Side-chain substitutions in a nanobody modelled against translation initiation factor IF-1

A glutamate on a β-strand, with a pair of valines beside it, marked the site studied on translation initiation factor IF-1 from Actinomycetota. All structures and changes in binding described here came from computation, not from experiment.

The target sequence was: MSEKEQKIEVDGEVVESYKSGMYRIVLDNGHEALGYTAGKMRRYRIKILIGDRIKLELSPYDLTRGRIVYRYRESDGNVAQPPV

The starting nanobody, of 115 residues, was: QVQLVESGGALVQPGGSLRLSCAASGFILRKGVTRWYRQAPGKEREWVAGMFSRSGATSYEDSVKGRFTISRDDARNTVYLQMNSLKPEDTAVYYCNVVSRDDYWGQGTQVTVSS

Structure prediction before any mutation:
């Protein structure tokens, strides 16, 4: 069975934080997903709090899981730039 | 205790408009993600619209974009769904939902679009 290599980015809001370092996220498309921080988010020690608006990169293998790649600030409105 | 009470459901003709309300007590709506769902008889409950807590950003299911508008009145702790250009396929029970640490649901309000 071949693996899909497409990445899907979707915005959402963090509604719960788990001890495992995972987050429950309600997505703009009405679904929910689990998110985790990695890469630049971890390197820059960006904290994710309940109520934060984030961008999630969904796994093409499992669309219920993804990597949090950006945390929006309130001043950004609905549009934000990824952290560098 | 958290309570969500929907109202505004009615029988309307195709092309008509309705505004649904969801009044909350025991929870401040701005602190959670507020959503509208609907369920037609014999069908799965489907997401319709959502409003996020901090940004106030809104999102819509494709079939209702441009026709439905979600809004929130923080002073009244109430979320609304303005439904315009109603179609028979919009007939359903509409549910208010709030997601924070826990999920909360209202009892639903019936919308019927029929000539």
């Amino acid at each position: 069975m071949s693996e899909k290599e497409q990445k899907i980015e979707v915005d959402g809001e963090v509604v719960e934080s788990y001890k495992s370092g995972m987050y429950r996220i309600v997505l703009d498309n009405g679904h929910e997903a689990l998110g985790y921080t990695a890469g630049k988010m971890r390197r820059y020690r960006i904290k994710i709090l309940i109520g934060d608006r984030i961008k999630l990169e969904l796994s093409p293998y499992d669309l219920t899981r993804g990597r949090i790649v950006y945390r929006y600030r309130e001043s950004d409105g609905n549009v934000a730039q990824p952290p560098v | 205790q958290v309570q969500l009470v929907e109202s505004g459901g009615a029988l309307v003709q195709p092309g008509g408009s309705l505004r649904l309300s969801c009044a909350a007590s025991g929870f401040i709506l701005r602190k959670g993600v507020t959503r509208w769902y609907r369920q037609a008889p014999g069908k799965e409950r489907e997401w319709v619209a959502g409003m996020f807590s901090r940004s106030g950003a809104t999102s819509y299911e494709d079939s209702v974009k441009g026709r439905f508008t979600i809004s929130r009145d923080d002073a009244r702790n109430t979320v609304y769904l303005q439904m315009n250009s109603l179609k028979p396929e919009d007939t359903a029970v509409y549910y208010c939902n709030v997601v924070s640490r826990d999920d909360y649901w209202g009892q639903g309000t019936q919308v019927t679009v029929s000539s």

Both chains were numbered sequentially, without an antibody numbering scheme. The glutamate was the target's Glu13, and the valines were Val15 and Val26. Around them lay Arg24, Glu32, Arg53 and a loop running from Asp28 to Gly30. The nanobody met this surface with its three complementarity-determining regions (CDRs) and its framework residue Trp47. Each candidate was made from, and compared with, the best design so far, termed the parent.

The first candidate changed serine 53 to tyrosine in CDR2, and computed binding went down. The serine had hydrogen-bonded to the target's Glu13 through both its backbone and its side chain. With tyrosine, the complex could not be modelled reliably. The ring presumably carried its hydroxyl too far out to reproduce that close pairing.

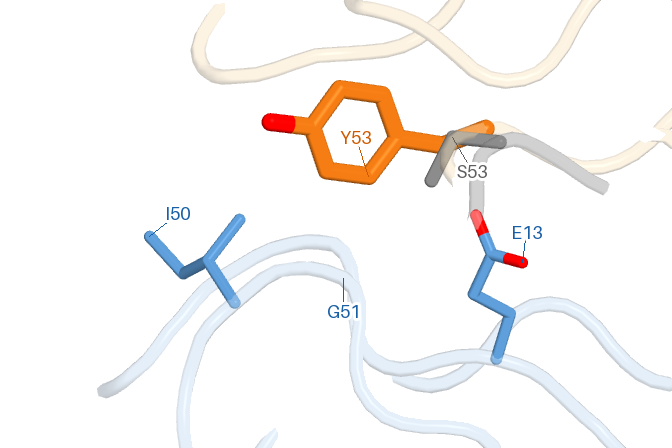
Serine 53 to tyrosine near the target's Glu13, Ile50 and Gly51, with the old side chain in gray, the new one in orange and target residues in blue. Dashes in these pictures mark polar contacts in a single prediction; the text goes by what most predictions agree on, which may be fewer bonds.

Substituting phenylalanine 52 to isoleucine, also in CDR2, gave a poorer predicted binder. The ring had rested against the target's Gly12, Glu13, Val26, Asp28 and Arg53, whereas the variant had no dependable placement. Isoleucine is also hydrophobic, but it branches next to the backbone and may have fitted this space badly.

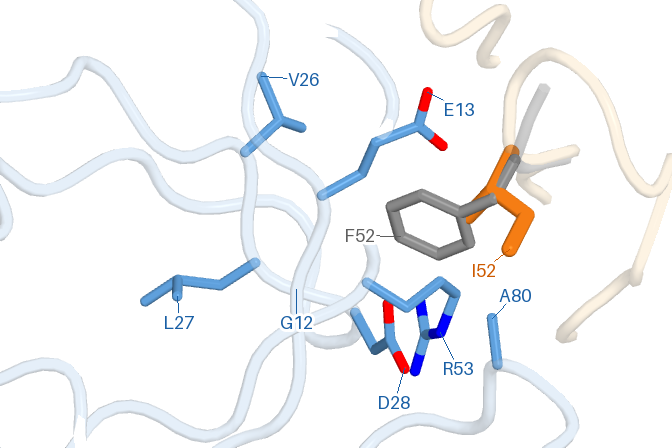
Phenylalanine 52 to isoleucine among the target's Gly12, Glu13, Val26, Asp28 and Arg53.

Serine 53 to asparagine and arginine 54 to lysine, made together in CDR2, were predicted to be damaging. The serine had bonded to the target's Glu13, while the arginine had only grazed Ile50, Gly51 and Glu74. No convincing complex emerged. Disturbance of the serine's bonds was a plausible cause, although the two effects could not be separated.

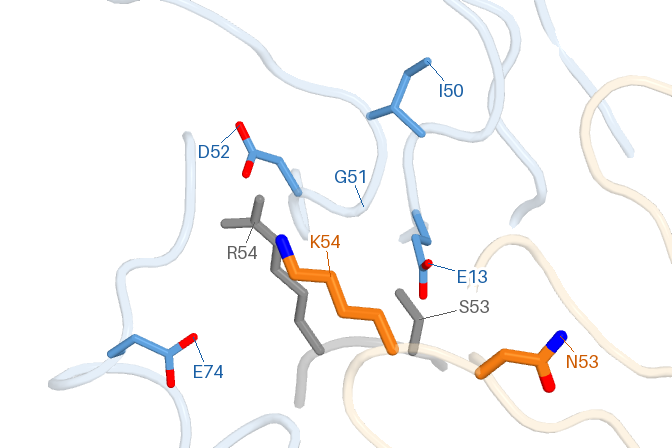
Serine 53 to asparagine and arginine 54 to lysine near the target's Glu13, Ile50, Gly51, Asp52 and Glu74.

With phenylalanine 52 to alanine, computed binding went up. Of the ring's broad contacts, alanine kept only packing against the target's Arg53. The binder's Arg54 gained a hydrogen bond to the backbone of Gly51, while its Arg35 lost one to Gly30. Removing bulk may have let CDR2 settle more comfortably, which isoleucine would not have allowed. This candidate became the parent.

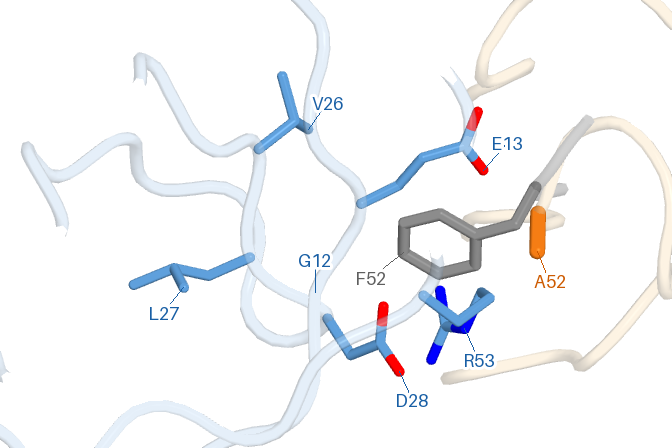
Phenylalanine 52 to alanine beside the target's Gly12, Glu13, Val26, Asp28 and Arg53.

Arginine 35 to tyrosine, at the end of CDR1, produced a much poorer predicted binder. The arginine had lain against the target's Val26, within reach of Glu32, its salt-bridge partner in the starting design. The variant's position on the target was uncertain. A rigid, neutral ring probably could not replace a flexible, positively charged chain.

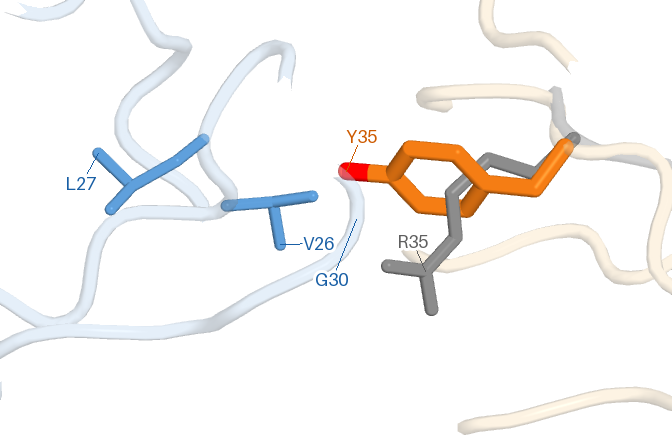
Arginine 35 to tyrosine, laid onto the parent's pose, near the target's Val26, Leu27 and Gly30.

When arginine 35 to serine was combined with serine 53 to tryptophan, computed binding fell steeply. The pair altered the residues facing the target's Val26 and Glu13, and no credible arrangement of the chains was found. Serine was probably too short for the first role and tryptophan too large for the second, but either could have accounted for the loss.

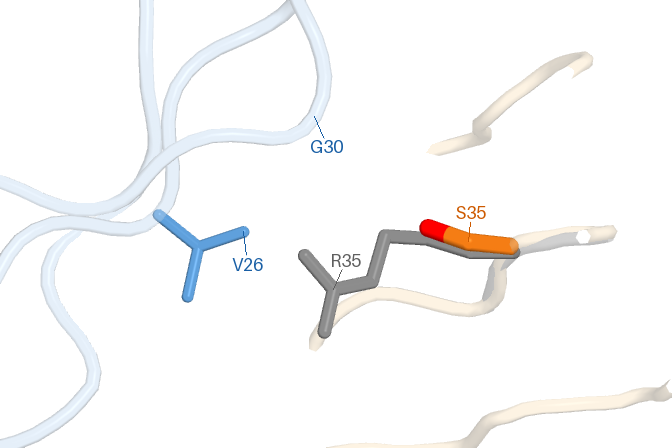
Arginine 35 to serine, laid onto the parent's pose, near the target's Val26 and Gly30.

In CDR3, serine 100 to tyrosine was predicted to be advantageous. The serine had merely brushed the target's Val15 and Arg24, but the tyrosine packed against Ile50, a hydrophobic partner suited to a ring. The binder's neighbouring Arg101 gained a backbone-to-backbone hydrogen bond with Val15 and contacts with Glu16 and Ile50, suggesting that the loop had seated more closely. Although the binder's Arg54 lost a salt bridge to Asp52, the substitution was carried forward.

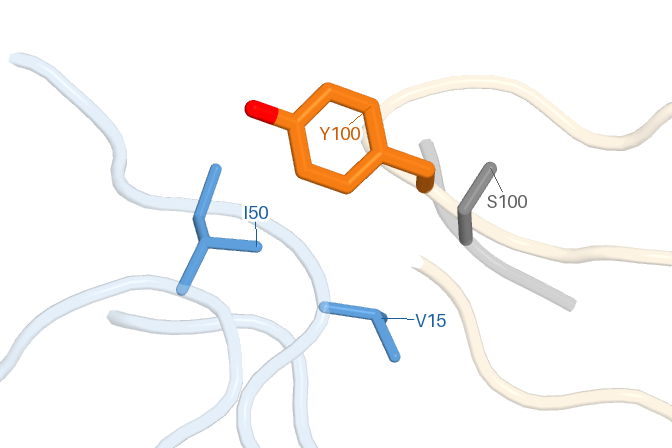
Serine 100 to tyrosine beside the target's Val15 and Ile50.

Alanine 52 to glutamate made a poorer predicted binder. The alanine, by now only lightly touching the target's Glu13 and Arg53, gave way to a side chain that packed and formed a salt bridge with Arg53. The binder's Ser59 also gained a hydrogen bond to the backbone of Asp28. However, the new carboxylate lay close to the target's Glu13 and Asp28, and repulsion probably outweighed these gains.

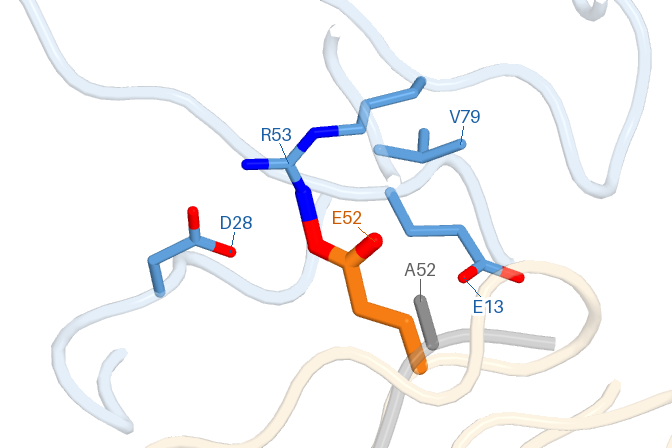
Alanine 52 to glutamate among the target's Glu13, Asp28 and Arg53.

Computed binding also declined with serine 59 to isoleucine in CDR2. Both side chains packed against the target's Asp28, and the binder's Arg54 recovered its salt bridge to Asp52, so the contacts did not readily explain the result. A hydrophobic group may simply have been a worse neighbour for a carboxylate than a hydroxyl was.

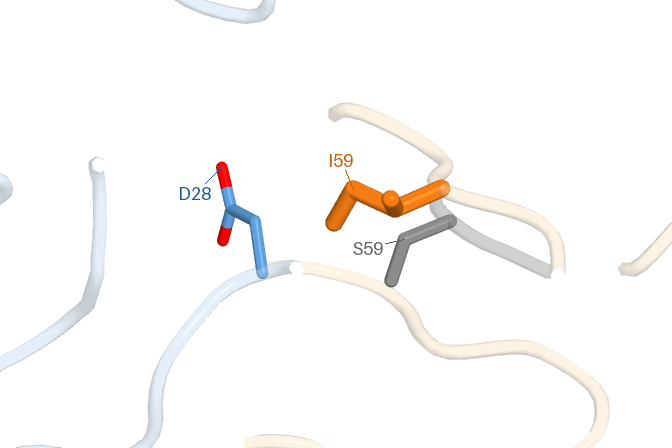
Serine 59 to isoleucine beside the target's Asp28.

The next candidate paired lysine 31 to arginine in CDR1 with alanine 57 to histidine in CDR2, and was a better predicted binder. Position 31 made no persistent contact with either side chain. Alanine 57 had made none either, but the histidine reached the target's Arg53, whose flat guanidinium group can pack well against a ring. That contact offered a possible explanation, although neither substitution was tested alone. Both were retained.

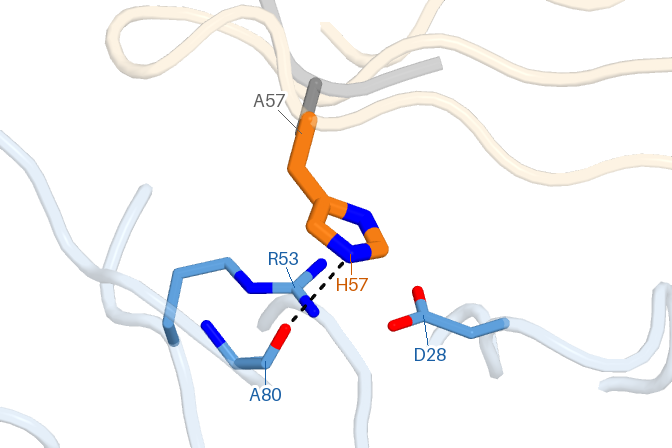
Alanine 57 to histidine near the target's Asp28, Arg53 and Ala80.

Leucine 29 to valine together with valine 33 to alanine, both in CDR1, lowered computed binding. Position 29 stayed clear of the target. Val33 had packed against the target's Glu13 and Val15, whereas alanine only skimmed these and Val26. The binder's His57 gained a contact with Asn78. Thinner packing at position 33 may have contributed to the decline, but its share was unknown.

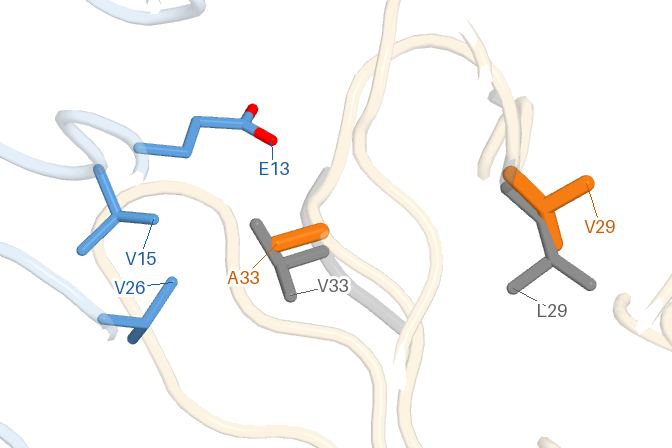
Leucine 29 to valine and valine 33 to alanine, with the target's Glu13, Val15 and Val26.

Arginine 54 to leucine was predicted to be severely damaging. The arginine had made only glancing contact with the target's Ile50, Gly51, Asp52 and Asn78, and the leucine lay against Glu74 instead. Such light contacts hardly accounted for so large an effect. A long, positive side chain may have been valuable near Asp52 and Glu74 even without a lasting salt bridge.

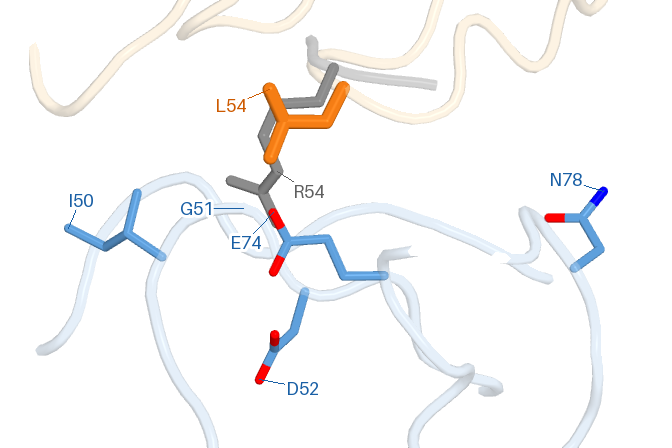
Arginine 54 to leucine near the target's Ile50, Gly51, Asp52, Glu74 and Asn78.

Threonine 34 to serine in CDR1 was predicted to be tolerated, leaving computed binding about the same. Neither side chain engaged the target consistently, so the missing methyl group apparently mattered little. The parent kept its threonine.

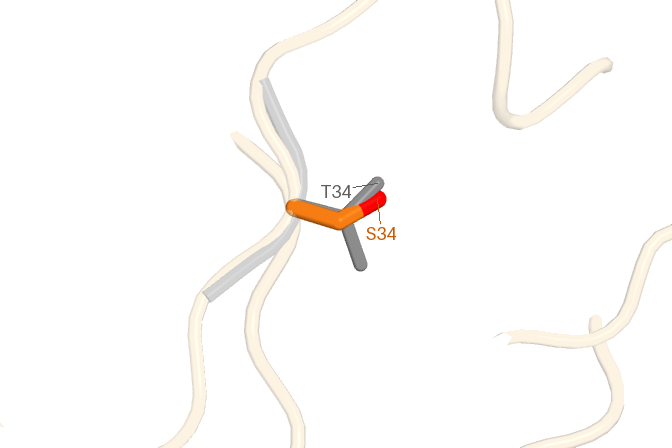
Threonine 34 to serine, with no target residue close enough to be drawn.

Alanine 52 to proline in CDR2, with valine 99 to threonine in CDR3, sent computed binding sharply down. The alanine had been in faint contact with the target's Glu13 and Arg53, and the valine had packed against Val15. The variant could not be placed with confidence. Proline might have distorted the backbone next to the binder's Ser53, or threonine's hydroxyl might have spoiled a hydrophobic contact.

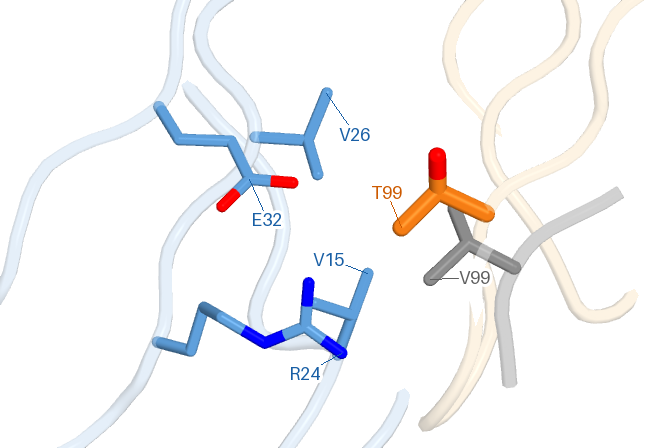
Valine 99 to threonine among the target's Val15, Arg24, Val26 and Glu32.

A poorer predicted binder resulted from isoleucine 28 to aspartate and leucine 29 to valine in CDR1. Neither position had a steady contact with the target before or after, so the interface offered no explanation. An indirect effect on the loop's shape was possible. The valine was common to this candidate and the earlier pair involving position 33, which further cautioned against blaming that earlier loss on alanine alone.

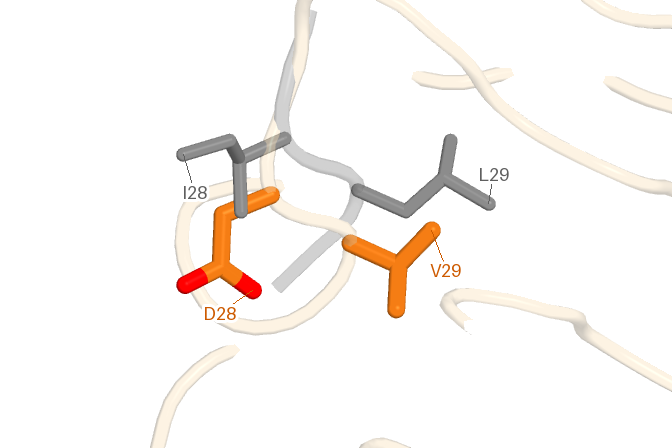
Isoleucine 28 to aspartate and leucine 29 to valine, with no target residue close enough to be drawn.

Serine 53 to aspartate gave a far poorer predicted binder. The serine's hydrogen bonding to the target's Glu13 was no longer evident, since no reliable complex was obtained. Aspartate would have set one carboxylate against another. Together with the neutral replacements tried earlier, this suggested that both small size and a hydrogen-bond donor mattered here.

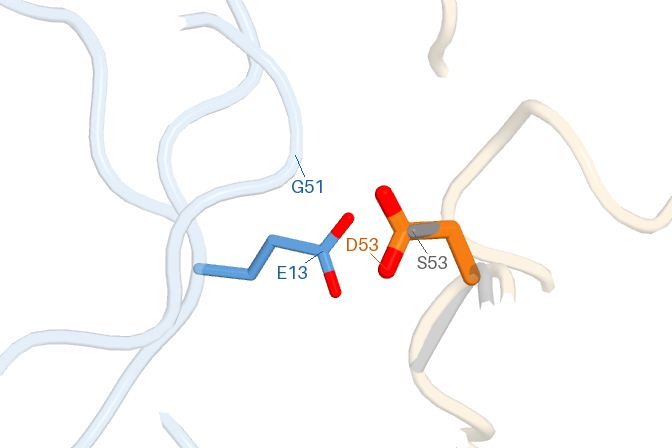
Serine 53 to aspartate, laid onto the parent's pose, near the target's Glu13 and Gly51.

With arginine 35 to lysine, computed binding went down. Lysine preserved both the packing on the target's Val26 and the salt bridge to Glu32, and it no longer showed arginine's close approach to the like-charged Arg24. The contacts therefore did not explain the loss. Arginine's longer reach and broader charged group may have suited this position better than charge alone.

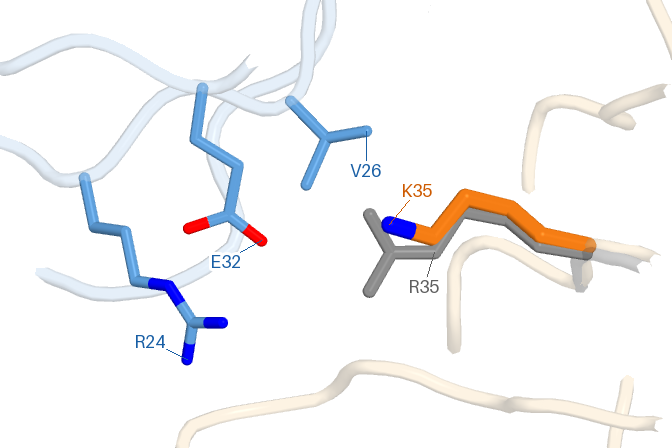
Arginine 35 to lysine among the target's Arg24, Val26 and Glu32.

Valine 99 to tyrosine was predicted to be highly damaging. The valine had fitted against the target's Val15, and the variant yielded no trustworthy model of the complex. The ring was probably too large for the space. In view of the earlier threonine candidate, the position seemed to call for a side chain that was both compact and nonpolar.

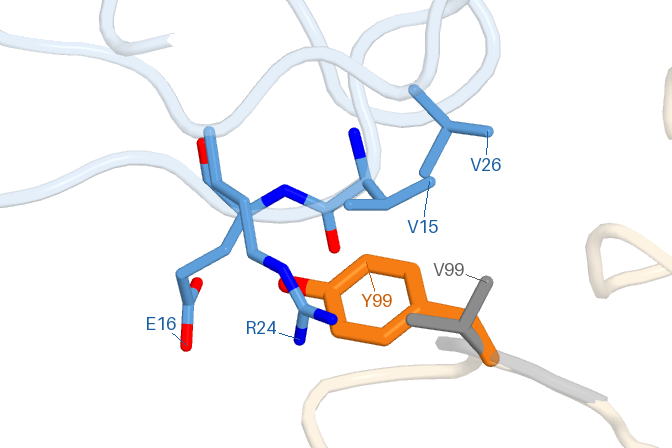
Valine 99 to tyrosine, laid onto the parent's pose, near the target's Val15, Glu16, Arg24 and Val26.

The best design overall carried lysine 31 to arginine, phenylalanine 52 to alanine, alanine 57 to histidine and serine 100 to tyrosine. It was a far better predicted binder than the starting nanobody, although its modelled interface was only moderately confident.

Its sequence was: QVQLVESGGALVQPGGSLRLSCAASGFILRRGVTRWYRQAPGKEREWVAGMASRSGHTSYEDSVKGRFTISRDDARNTVYLQMNSLKPEDTAVYYCNVVYRDDYWGQGTQVTVSS

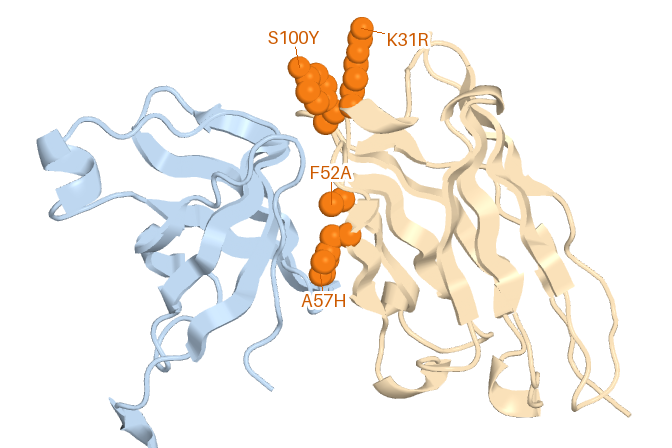
The final complex, with the target in pale blue, the binder in pale orange and the side chains that differ from the start as orange spheres.

Taken together, the predictions favored a binder with serine at position 53 to bond to the target's Glu13, and arginine at 35 to lie across Val26 and pair with Glu32. They favored compact hydrophobic residues against the target's Val15, at position 99 and, less certainly, at 33. Alanine was preferred at 52, serine at 59 beside Asp28, and arginine at 54 despite its slight contacts. Rings found partners towards the edges of the site, with tyrosine 100 on Ile50 and, more tentatively, histidine 57 on Arg53. The binder's Trp47, Arg101 and Asp103 completed the modelled interface, against Asn29 and Gly30, Val15 and Glu16, and Arg24 respectively, but were never varied.

The predictions disfavored aromatic bulk at binder positions 35, 52, 53 and 99, negative charge near the target's Glu13 and Asp28, and hydrophobic replacements at 54 and 59. What they favored for this target was a close fit of small side chains over its strands, arginine towards its acidic residues, and added rings where there was room for them.